# A minibinder and a Corynebacterium SLT domain protein

The target was a transglycosylase SLT domain-containing protein from Corynebacterium.

Target sequence: MEPPEAEKIPEVNTVSEWSKNRAEPYGIPERQLRAYAYAAWRVQADNGCQLGWPTLAAVGQVASDHGRAEGSVVGEDGLTSKPLRGLSIMNMPPLTVPDTDNAVTDGDATRDVAVGPMQIMPSRWEQHASSAEEGRKPNPDNIDDAALTAARIMCEAGNPTSPEGWDEGVKRFFHTPEAVKAVHHVAKELSR

Starting binder: NAHIIAQFLNREEFGELFLYWLEVRKRLRIARERGASKRKVRRIRSLLDFIRETLVSYLEQHQ

Folding the sequences together gives this model.
């Protein structure tokens, strides 16, 4: 699948106006758009990685409805109002004991469970965790940190302007070709 | 039953169902924001959960 073309992010003083103009048409809150835009800009600036904000937004939409899954909201500080864990269909609860706390709790405690509004697996969080704000510890439930970390994960997977690199990047969040195709569809709609 | 329905899906139908799951999740959020009745919210949540279970079952059966 051809990756969506990256849209250039406006200069700093116009990012707020840019995000306001795009929030309503796409149904993406202004705050989360700023996080996706910043993350895309940051990986371009740091590493020359040309990952577009529509790919980040598509991942965020599929993963957690932009941090709004399970009645959560994203505050102005970027934090989700509650921890977001195991939301994606690829991060199912253990099927063997779904409601028994005794055995499943032990299995769940050792299971790698995706975290935050970008549903990043803890092993990948450990490798790539990045704070969008200097001096603050990276927090997977902060949309700025989650989006920046997700961008670094995808950029490490390959060149996101190539079909292969883009595909490998998204597969770090969604394993099946059908799910990757759905993310591609969402990203293309956002690129219009 | 989600497991039975998943056995009869093809890949194109799975993709369409996945996009529909995303749409229903959006409907649930909007219903909550508009103060929809608890009965309506529960009905949408039940549909959402059933679709998710079907998608999950498909992935388990085809991996």
């Amino acid at each position: 699948m051809e990756p969506p073309e990256a849209e250039k992010i406006p200069e700093v003083n116009t990012v707020s106006e840019w995000s306001k103009n795009r929030a309503e048409p796409y149904g993406i809150p202004e705050r989360q758009l700023r996080a996706y835009a910043y993350a895309a800009w940051r990986v371009q600036a740091d590493n020359g990685c040309q990952l577009g904000w529509p790919t980040l937004a598509a991942v965020g939409q599929v993963a957690s409805d932009h941090g709004r899954a399970e009645g959560s909201v994203v505050g102005e500080d970027g934090l989700t109002s509650k921890p977001l864990r195991g939301l994606s269909i690829m991060n199912m609860p253990p099927l063997t004991v779904p409601d028994t706390d005794n055995a499943v709790t032990d299995g769940d405690a050792t299971r790698d469970v995706a975290v935050g509004p970008m549903q990043i697996m803890p092993s990948r969080w450990e490798q790539h965790a990045s704070s969008a704000e200097e001096g603050r510890k990276p927090n997977p439930d902060n949309i700025d940190d989650a989006a920046l970390t997700a961008a670094r994960i995808m950029c490490e997977a390959g060149n996101p302007t190539s079909p292969e690199g883009w595909d490998e990047g998204v597969k770090r969040f969604f394993h099946t070709p059908e799910a990757v195709k759905a993310v591609h569809h969402v990203a293309k709609e956002l690129s219009r | 039953n989600a497991h039975i329905i998943a056995q009869f899906l093809n890949r194109e139908e799975f993709g369409e169902l996945f996009l529909y799951w995303l749409e229903v999740r959006k409907r649930l959020r909007i219903a909550r924001e508009r103060g929809a009745s608890k009965r309506k919210v529960r009905r949408i949540r039940s549909l959402l959960d059933f679709i998710r279970e079907t998608l999950v079952s498909y992935l388990e059966q085809h991996q």

All structures and effects on binding described here were computed, and none was tested experimentally.

## Binder helix 2 and the target's Gln61 to Asp65 stretch

The first round applied Arg25Lys to the starting design, our initial reference. The binder's Arg25 hydrogen-bonded to the backbone of target Gln61 and Val62 and lay against Asp65. The mutant scored far below the reference, and the model could not place it reliably. Lysine kept the charge, so the likely loss was arginine's reach and its flat guanidinium group, which can donate hydrogen bonds in several directions.

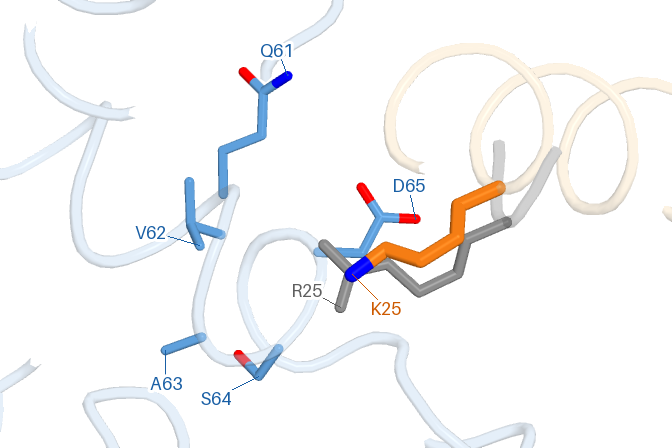
Arg25Lys near target Gln61, Val62 and Asp65, with the old side chain in gray, the new one in orange and target residues in blue. In every panel, a dashed line is a polar contact in that particular model; only those that persist from model to model count as bonds in the text.

Round 2 tried Arg25Ile/Arg29Thr. Along with the Arg25 contacts, this involved Arg29, which formed a salt bridge with target Asp65 and rested against the like-charged Arg68. The calculation strongly disfavored the pair. No dependable complex emerged, perhaps because short, branched side chains could reach neither the backbone nor Asp65.

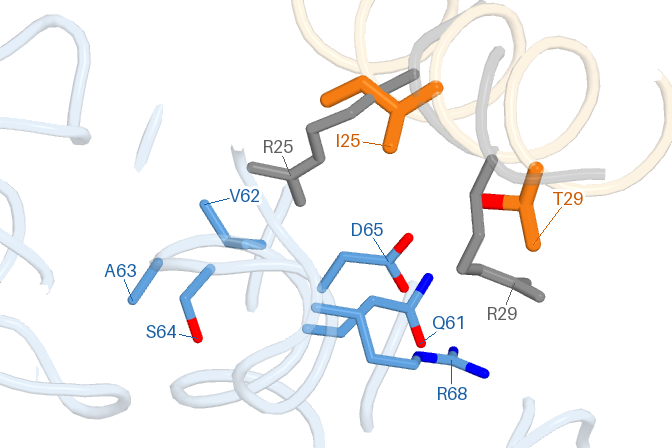
Arg25Ile/Arg29Thr laid onto the reference pose, near target Gln61, Val62, Asp65 and Arg68.

## The nonpolar face and its neighbors

Round 3 introduced Gly15Tyr/Leu59Met. Gly15, in binder helix 2, had no stable contact, while Leu59, in helix 3, touched target Ile89. The predicted effect was positive, and this became the reference. Tyr15 now lay across target Glu178, Lys181 and Ala182, and Met59 reached Met90 and Thr176 as well as Ile89. Covering more surface probably helped, although this round could not divide the credit.

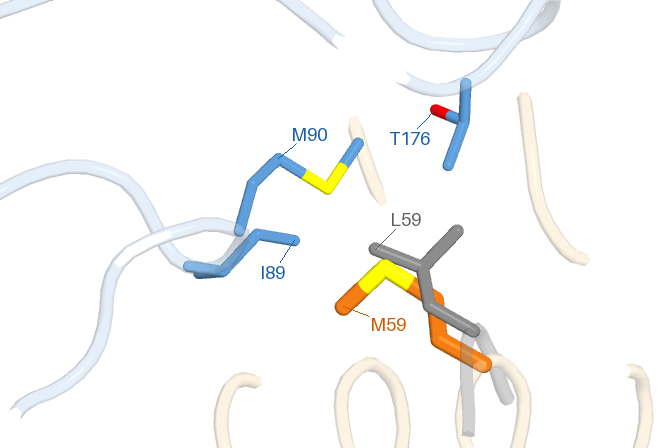
Leu59Met beside target Ile89, Met90 and Thr176.

Next came Leu19Met, where the binder's leucine sat against target Ala182. The mutation was predicted to boost binding and was carried forward. Methionine touched the same alanine, so the contacts did not explain the gain. Its flexible, unbranched chain may simply have fitted better.

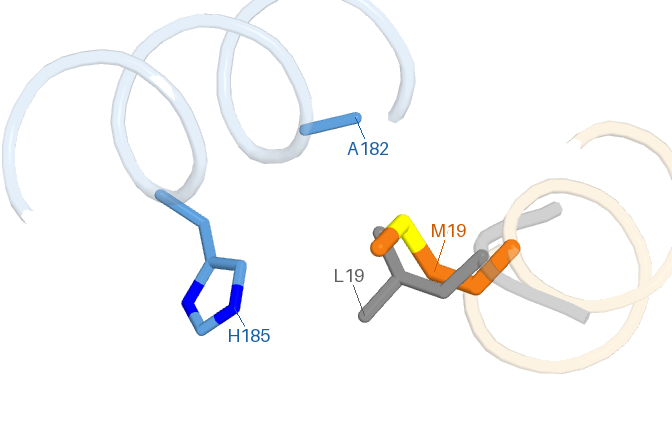
Leu19Met near target Ala182 and His185.

Round 5 combined Arg25Gln/Met59Tyr. In this reference, Arg25 bonded to the target backbone at Gln61, Val62 and Ala63 and touched Ser64 and Asp65, while Met59 met Ile89, Met90 and Thr176. By the model, the variant was much less likely to bind. The binder shifted: Gln25 only grazed target Gln61 and Asp65, and Tyr59 lay against His175 and Thr176. Binder Val56 picked up target Ser88, and binder Arg29 stopped packing against Asp65. A rigid ring may have been awkward in methionine's place, but the backbone bonds had gone too.

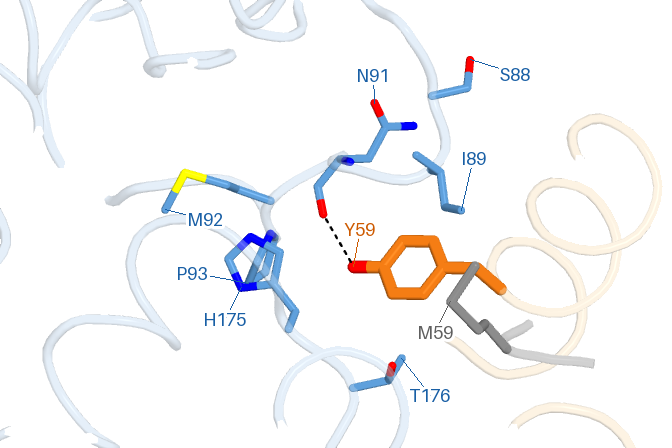
Met59Tyr among target Ile89, Met92, His175 and Thr176.

In round 6, Asp49Glu lengthened a helix 3 residue that had no lasting contact with the target. It scored level with the reference and was not kept. Glutamate found no partner either, which probably explained the result, and the loss of binder Phe18's contact with target Ile89 carried no evident cost.

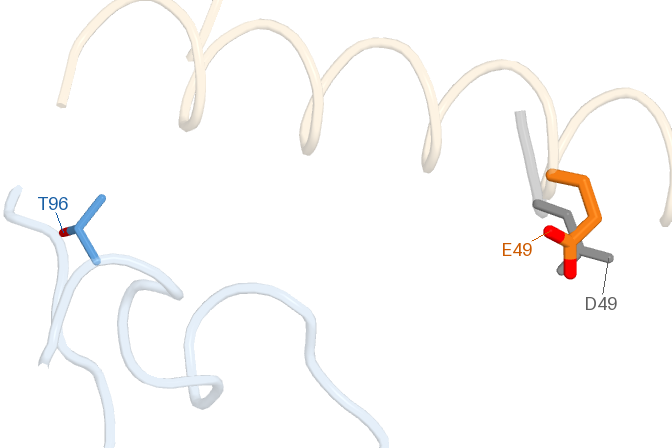
Asp49Glu with target Thr96.

Round 7 tested Leu22Met/Arg25Tyr, replacing both the leucine against target Val62 and the arginine bonded to the nearby backbone. The predicted effect was strongly negative. The model settled on no trustworthy arrangement. Tyrosine could hardly have reproduced arginine's hydrogen bonds, though the methionine's share of the damage remained unknown.

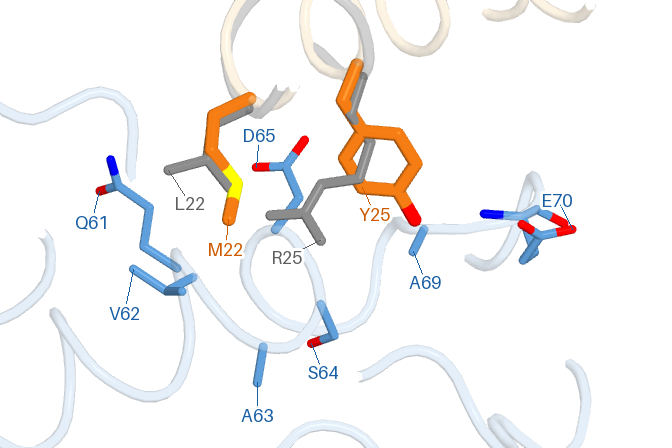
Leu22Met/Arg25Tyr laid onto the reference pose, near target Gln61, Val62, Ala63 and Asp65.

Round 8 brought Phe18Ile/Arg25Gln. Binder Phe18 sat among target Val62, Ile89, Met90, Ala179 and Ala182, and Arg25 held its backbone bonds. The calculation had no clear preference, so the reference stayed. Ile18 touched target Met90, Glu178 and Ala179, while Gln25 again merely brushed Gln61 and Asp65. Binder Phe14 gained target Thr176, and binder Arg29 lost its packing against Asp65 and Arg68.

The contacts did not readily explain this tolerance, although repacking may have compensated. Arginine at position 25 was evidently dispensable in at least one setting, which suggested that Tyr59 had contributed to the drop in round 5.

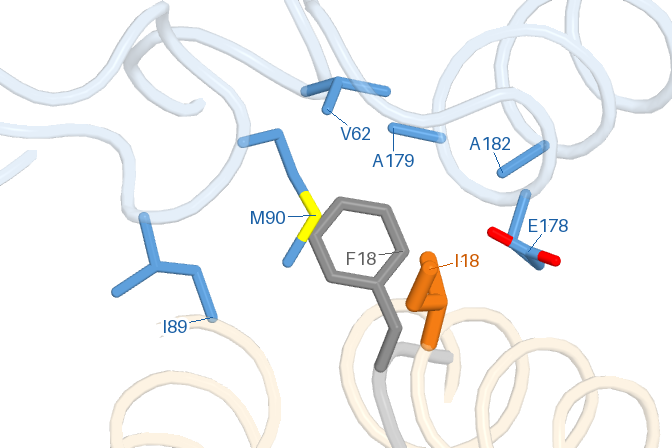
Phe18Ile among target Val62, Ile89, Met90, Glu178, Ala179 and Ala182.

## The polar rim and the adjoining core

Round 9 made the mutations Arg29Gly/Glu60Lys. Binder Arg29 paired with target Asp65 while lying against Arg68, and binder Glu60 touched target Met92. This variant scored above the reference and replaced it. Gly29 hardly met the target, and Lys60 had no persistent partner. Elsewhere, however, binder Lys26 now hydrogen-bonded to the backbone of target Tyr26 and touched Gly27, and binder Glu33 settled against target Arg68.

Removing Arg29 may have relieved repulsion and cleared room around Arg68, outweighing the lost salt bridge. That remained an inference, since neither mutation was tested alone.

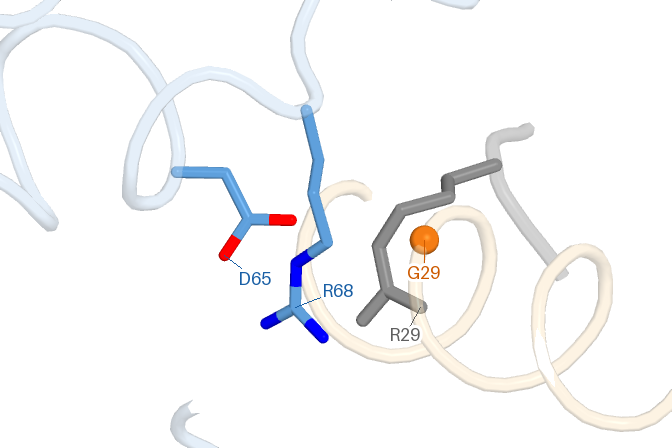
Arg29Gly opposite target Asp65 and Arg68.

Round 10 was Phe18Arg, at a binder ring that now rested on target Met90, Ala179 and Ala182. It was predicted to diminish binding sharply, and its placement became uncertain. These nonpolar neighbors offered nothing to compensate a buried charge. Given that isoleucine had been tolerated in round 8, the site seemed to need hydrophobicity more than aromaticity.

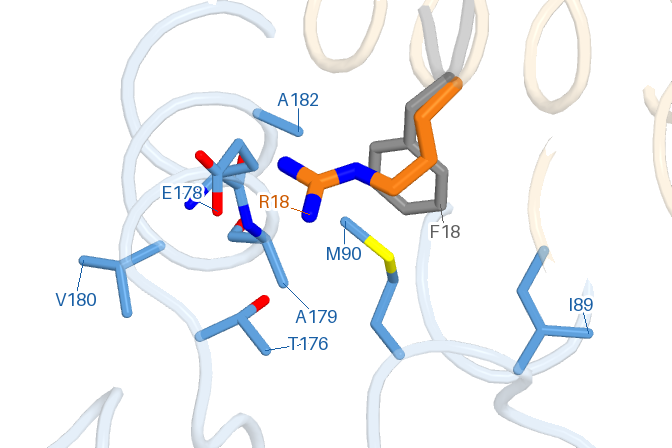
Phe18Arg laid onto the reference pose, near target Met90, Ala179 and Ala182.

In round 11, the mutations were Arg25Leu/Ile30Arg. Arg25 still bonded to the backbone of target Gln61 and Val62, whereas Ile30 only skimmed target Gly27 and Arg68. The variant fell far below the reference, with no credible docked structure. Leucine's side chain could not hydrogen-bond, and the new arginine may have brought positive charge back toward Arg68. Either could have mattered.

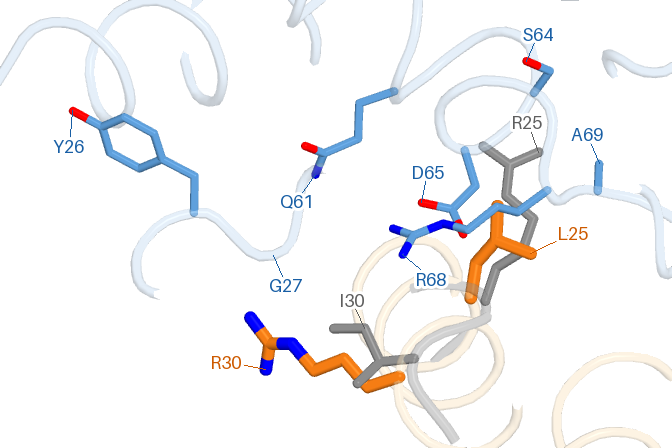
Arg25Leu/Ile30Arg laid onto the reference pose, near target Gly27, Gln61, Asp65 and Arg68.

Round 12 paired two conservative mutations, Leu22Ile/Arg32Lys. Leu22 leaned on target Val62, and Arg32 lightly touched target Arg68, Glu70 and Gly71. The model judged the variant less likely to bind. Ile22 kept Val62 and added Gln61, while Lys32 retained only a glancing contact with Gly71. These contacts gave no clear explanation, although isoleucine's branching close to the backbone may have suited the helix less well.

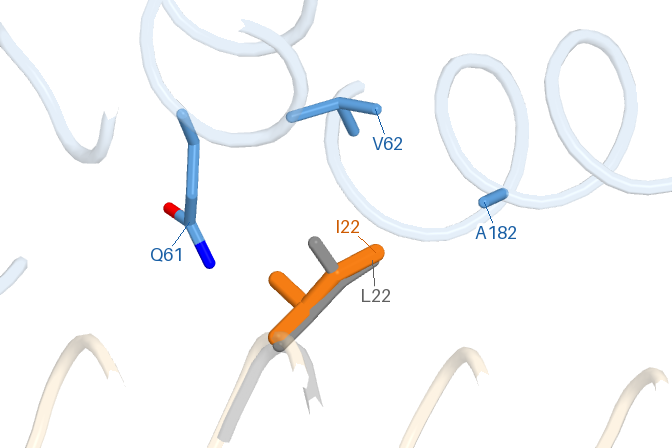
Leu22Ile near target Gln61, Val62 and Ala182.

Round 13, Met59Leu, restored the original residue where the binder's methionine touched target Ile89 and Met90. The predicted effect was neutral, and methionine stayed. Leucine kept the Met90 contact, so either aliphatic side chain seemed adequate. This pointed to Tyr15 as the main source of the gain in round 3, with the caveat that the surrounding design had since changed.

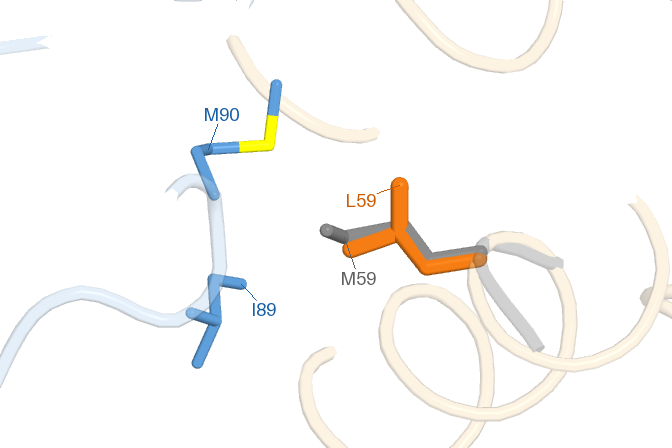
Met59Leu beside target Ile89 and Met90.

## Target Arg68 and the flanks of the nonpolar face

Round 14 tested Glu33Leu/Leu55Gln. Binder Glu33 formed a salt bridge with target Arg68, and binder Leu55 sat against target Ile89. The calculation heavily disfavored the combination. The binder moved, bringing Leu33 against target Tyr26, Glu189 and Leu190 and leaving Gln55 without a regular partner. Binder Phe14, Tyr15 and Phe18 lost their respective contacts with target Glu178, Ala182 and Ala179. Giving up a charge pair and a hydrophobic contact together probably loosened the original arrangement, and the exposed leucine may have encouraged another.

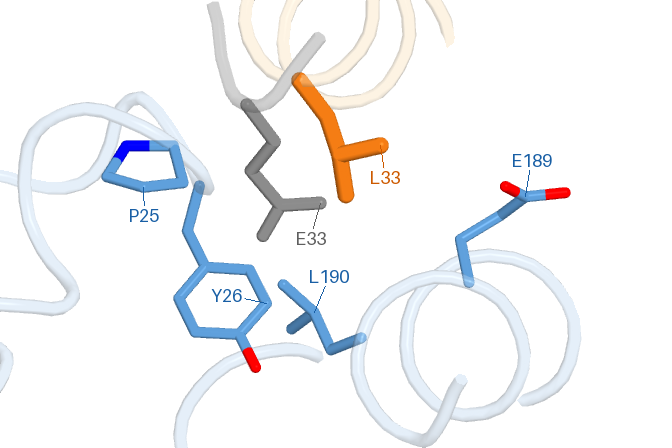
Glu33Leu near target Tyr26, Glu189 and Leu190, with the old binder laid onto the new pose.

Round 15 put Lys60Phe near the end of binder helix 3, where lysine made no consistent contact. Predicted binding was essentially unchanged, and the mutation was set aside. The ring did reach target Pro94 and Leu95, but covering this peripheral loop apparently added little.

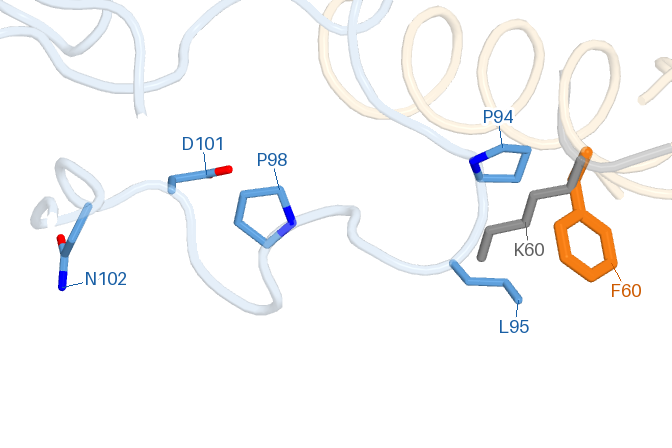
Lys60Phe near target Pro94 and Leu95.

Phe14Tyr/Gln63Glu followed in round 16. Phe14 touched target Met90 and Glu178, and Gln63, the binder's last residue, brushed target Pro94. The variant scored about the same, leaving the reference in place. Tyr14 kept only Glu178, Glu63 had no firm contact, and binder Phe18 lost target Met90. Meanwhile, binder Trp21 gained target Met92, and binder Arg45 and Leu48 engaged target Leu95 through a backbone hydrogen bond and packing, respectively. The gains and losses may have canceled.

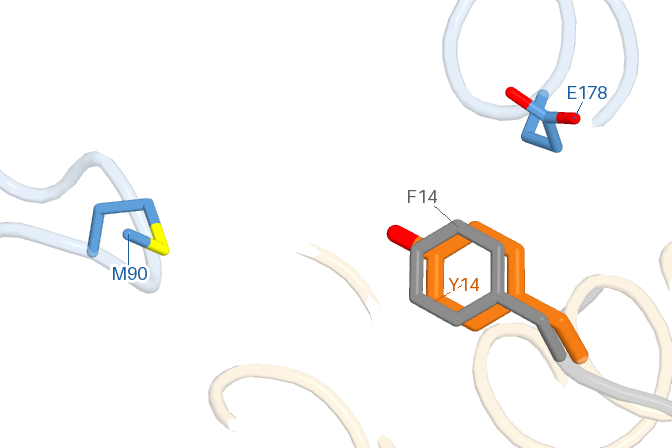
Phe14Tyr beside target Met90 and Glu178.

Round 17 changed adjacent residues with Phe18Ile/Met19Tyr. Phe18 rested on target Met90, Ala179 and Ala182, and Met19 now met both Ala182 and His185. The pair was predicted to diminish binding greatly, and the model found no convincing way to dock it. Since Ile18 had been tolerated in another setting, suspicion fell on the bulky tyrosine crowding the target helix, or on the two mutations together.

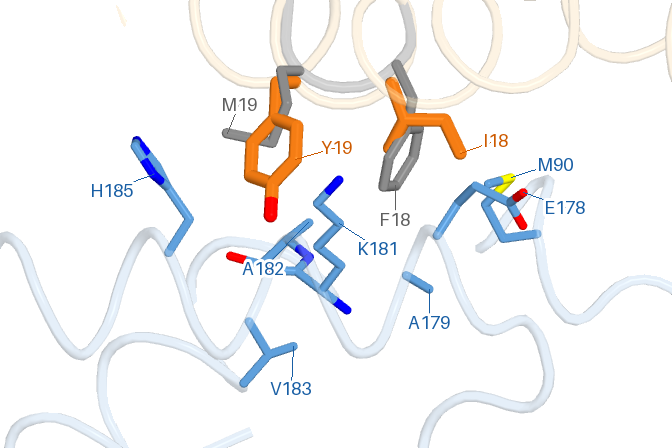
Phe18Ile/Met19Tyr laid onto the reference pose, near target Met90, Ala179, Ala182 and His185.

Round 18, Glu33Asp, shortened the binder residue that lay against target Arg68 and formed a salt bridge with it. The calculation favored neither version, so glutamate remained. Aspartate preserved the salt bridge without the packing, and binder Arg32 gained a hydrogen bond to the backbone of target Gly71. The negative charge probably mattered more than the chain length.

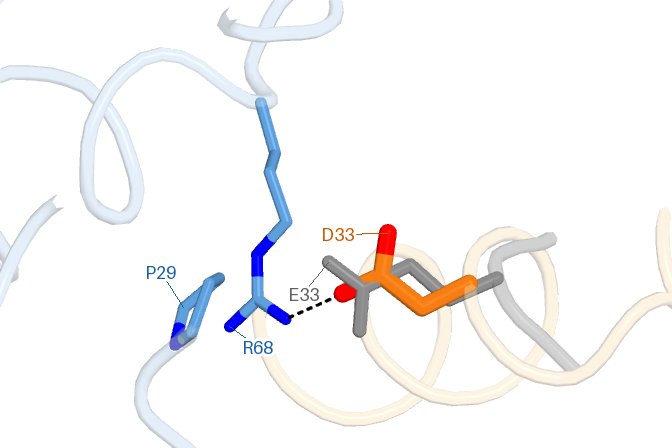
Glu33Asp near target Pro29 and Arg68.

## The interface as a whole

The best design was the reference established in round 9, carrying Gly15Tyr/Leu19Met/Arg29Gly/Leu59Met/Glu60Lys. It scored far above the starting design, and its interface was modeled with confidence.

Final binder: NAHIIAQFLNREEFYELFMYWLEVRKRLGIARERGASKRKVRRIRSLLDFIRETLVSYMKQHQ

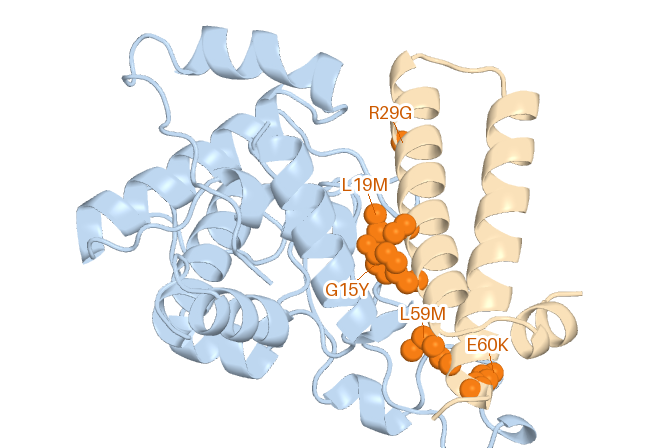
The final complex, with the target in pale blue, the binder in pale orange and the side chains that differ from the start as orange spheres.

So what did this target want? The predictions favored a broad hydrophobic face. On binder helix 2, Phe14, Tyr15, Phe18 and Met19 covered target Met90 and the helix from Glu178 to His185, while Leu22 met target Val62. Position 15 appeared to benefit from a large ring, position 18 from a nonpolar side chain and position 19 from flexible methionine. Binder Trp21, Arg52, Leu55, Val56 and Met59 gathered around target Ile89, with leucine serving about as well at 59.

Around that face, the predictions favored arginine at binder position 25, bonded to the backbone of target Gln61 and Val62. Only one variant lacking it held level. They also supported an acidic residue at 33 opposite target Arg68 and, less certainly, a minimal side chain at 29. Binder Lys26 reached the backbone of target Tyr26, and binder Arg11 paired with target Glu178, although neither was mutated.

The clearest things to avoid, by the model, were arginine at 18 and even a charge-preserving lysine at 25. Paired mutations also cautioned against tyrosine at 19 or 59, a polar residue at 55, isoleucine at 22 and extra positive charge near target Arg68. The substitutions tried at peripheral positions 49, 60 and 63 offered no clear predicted benefit of their own.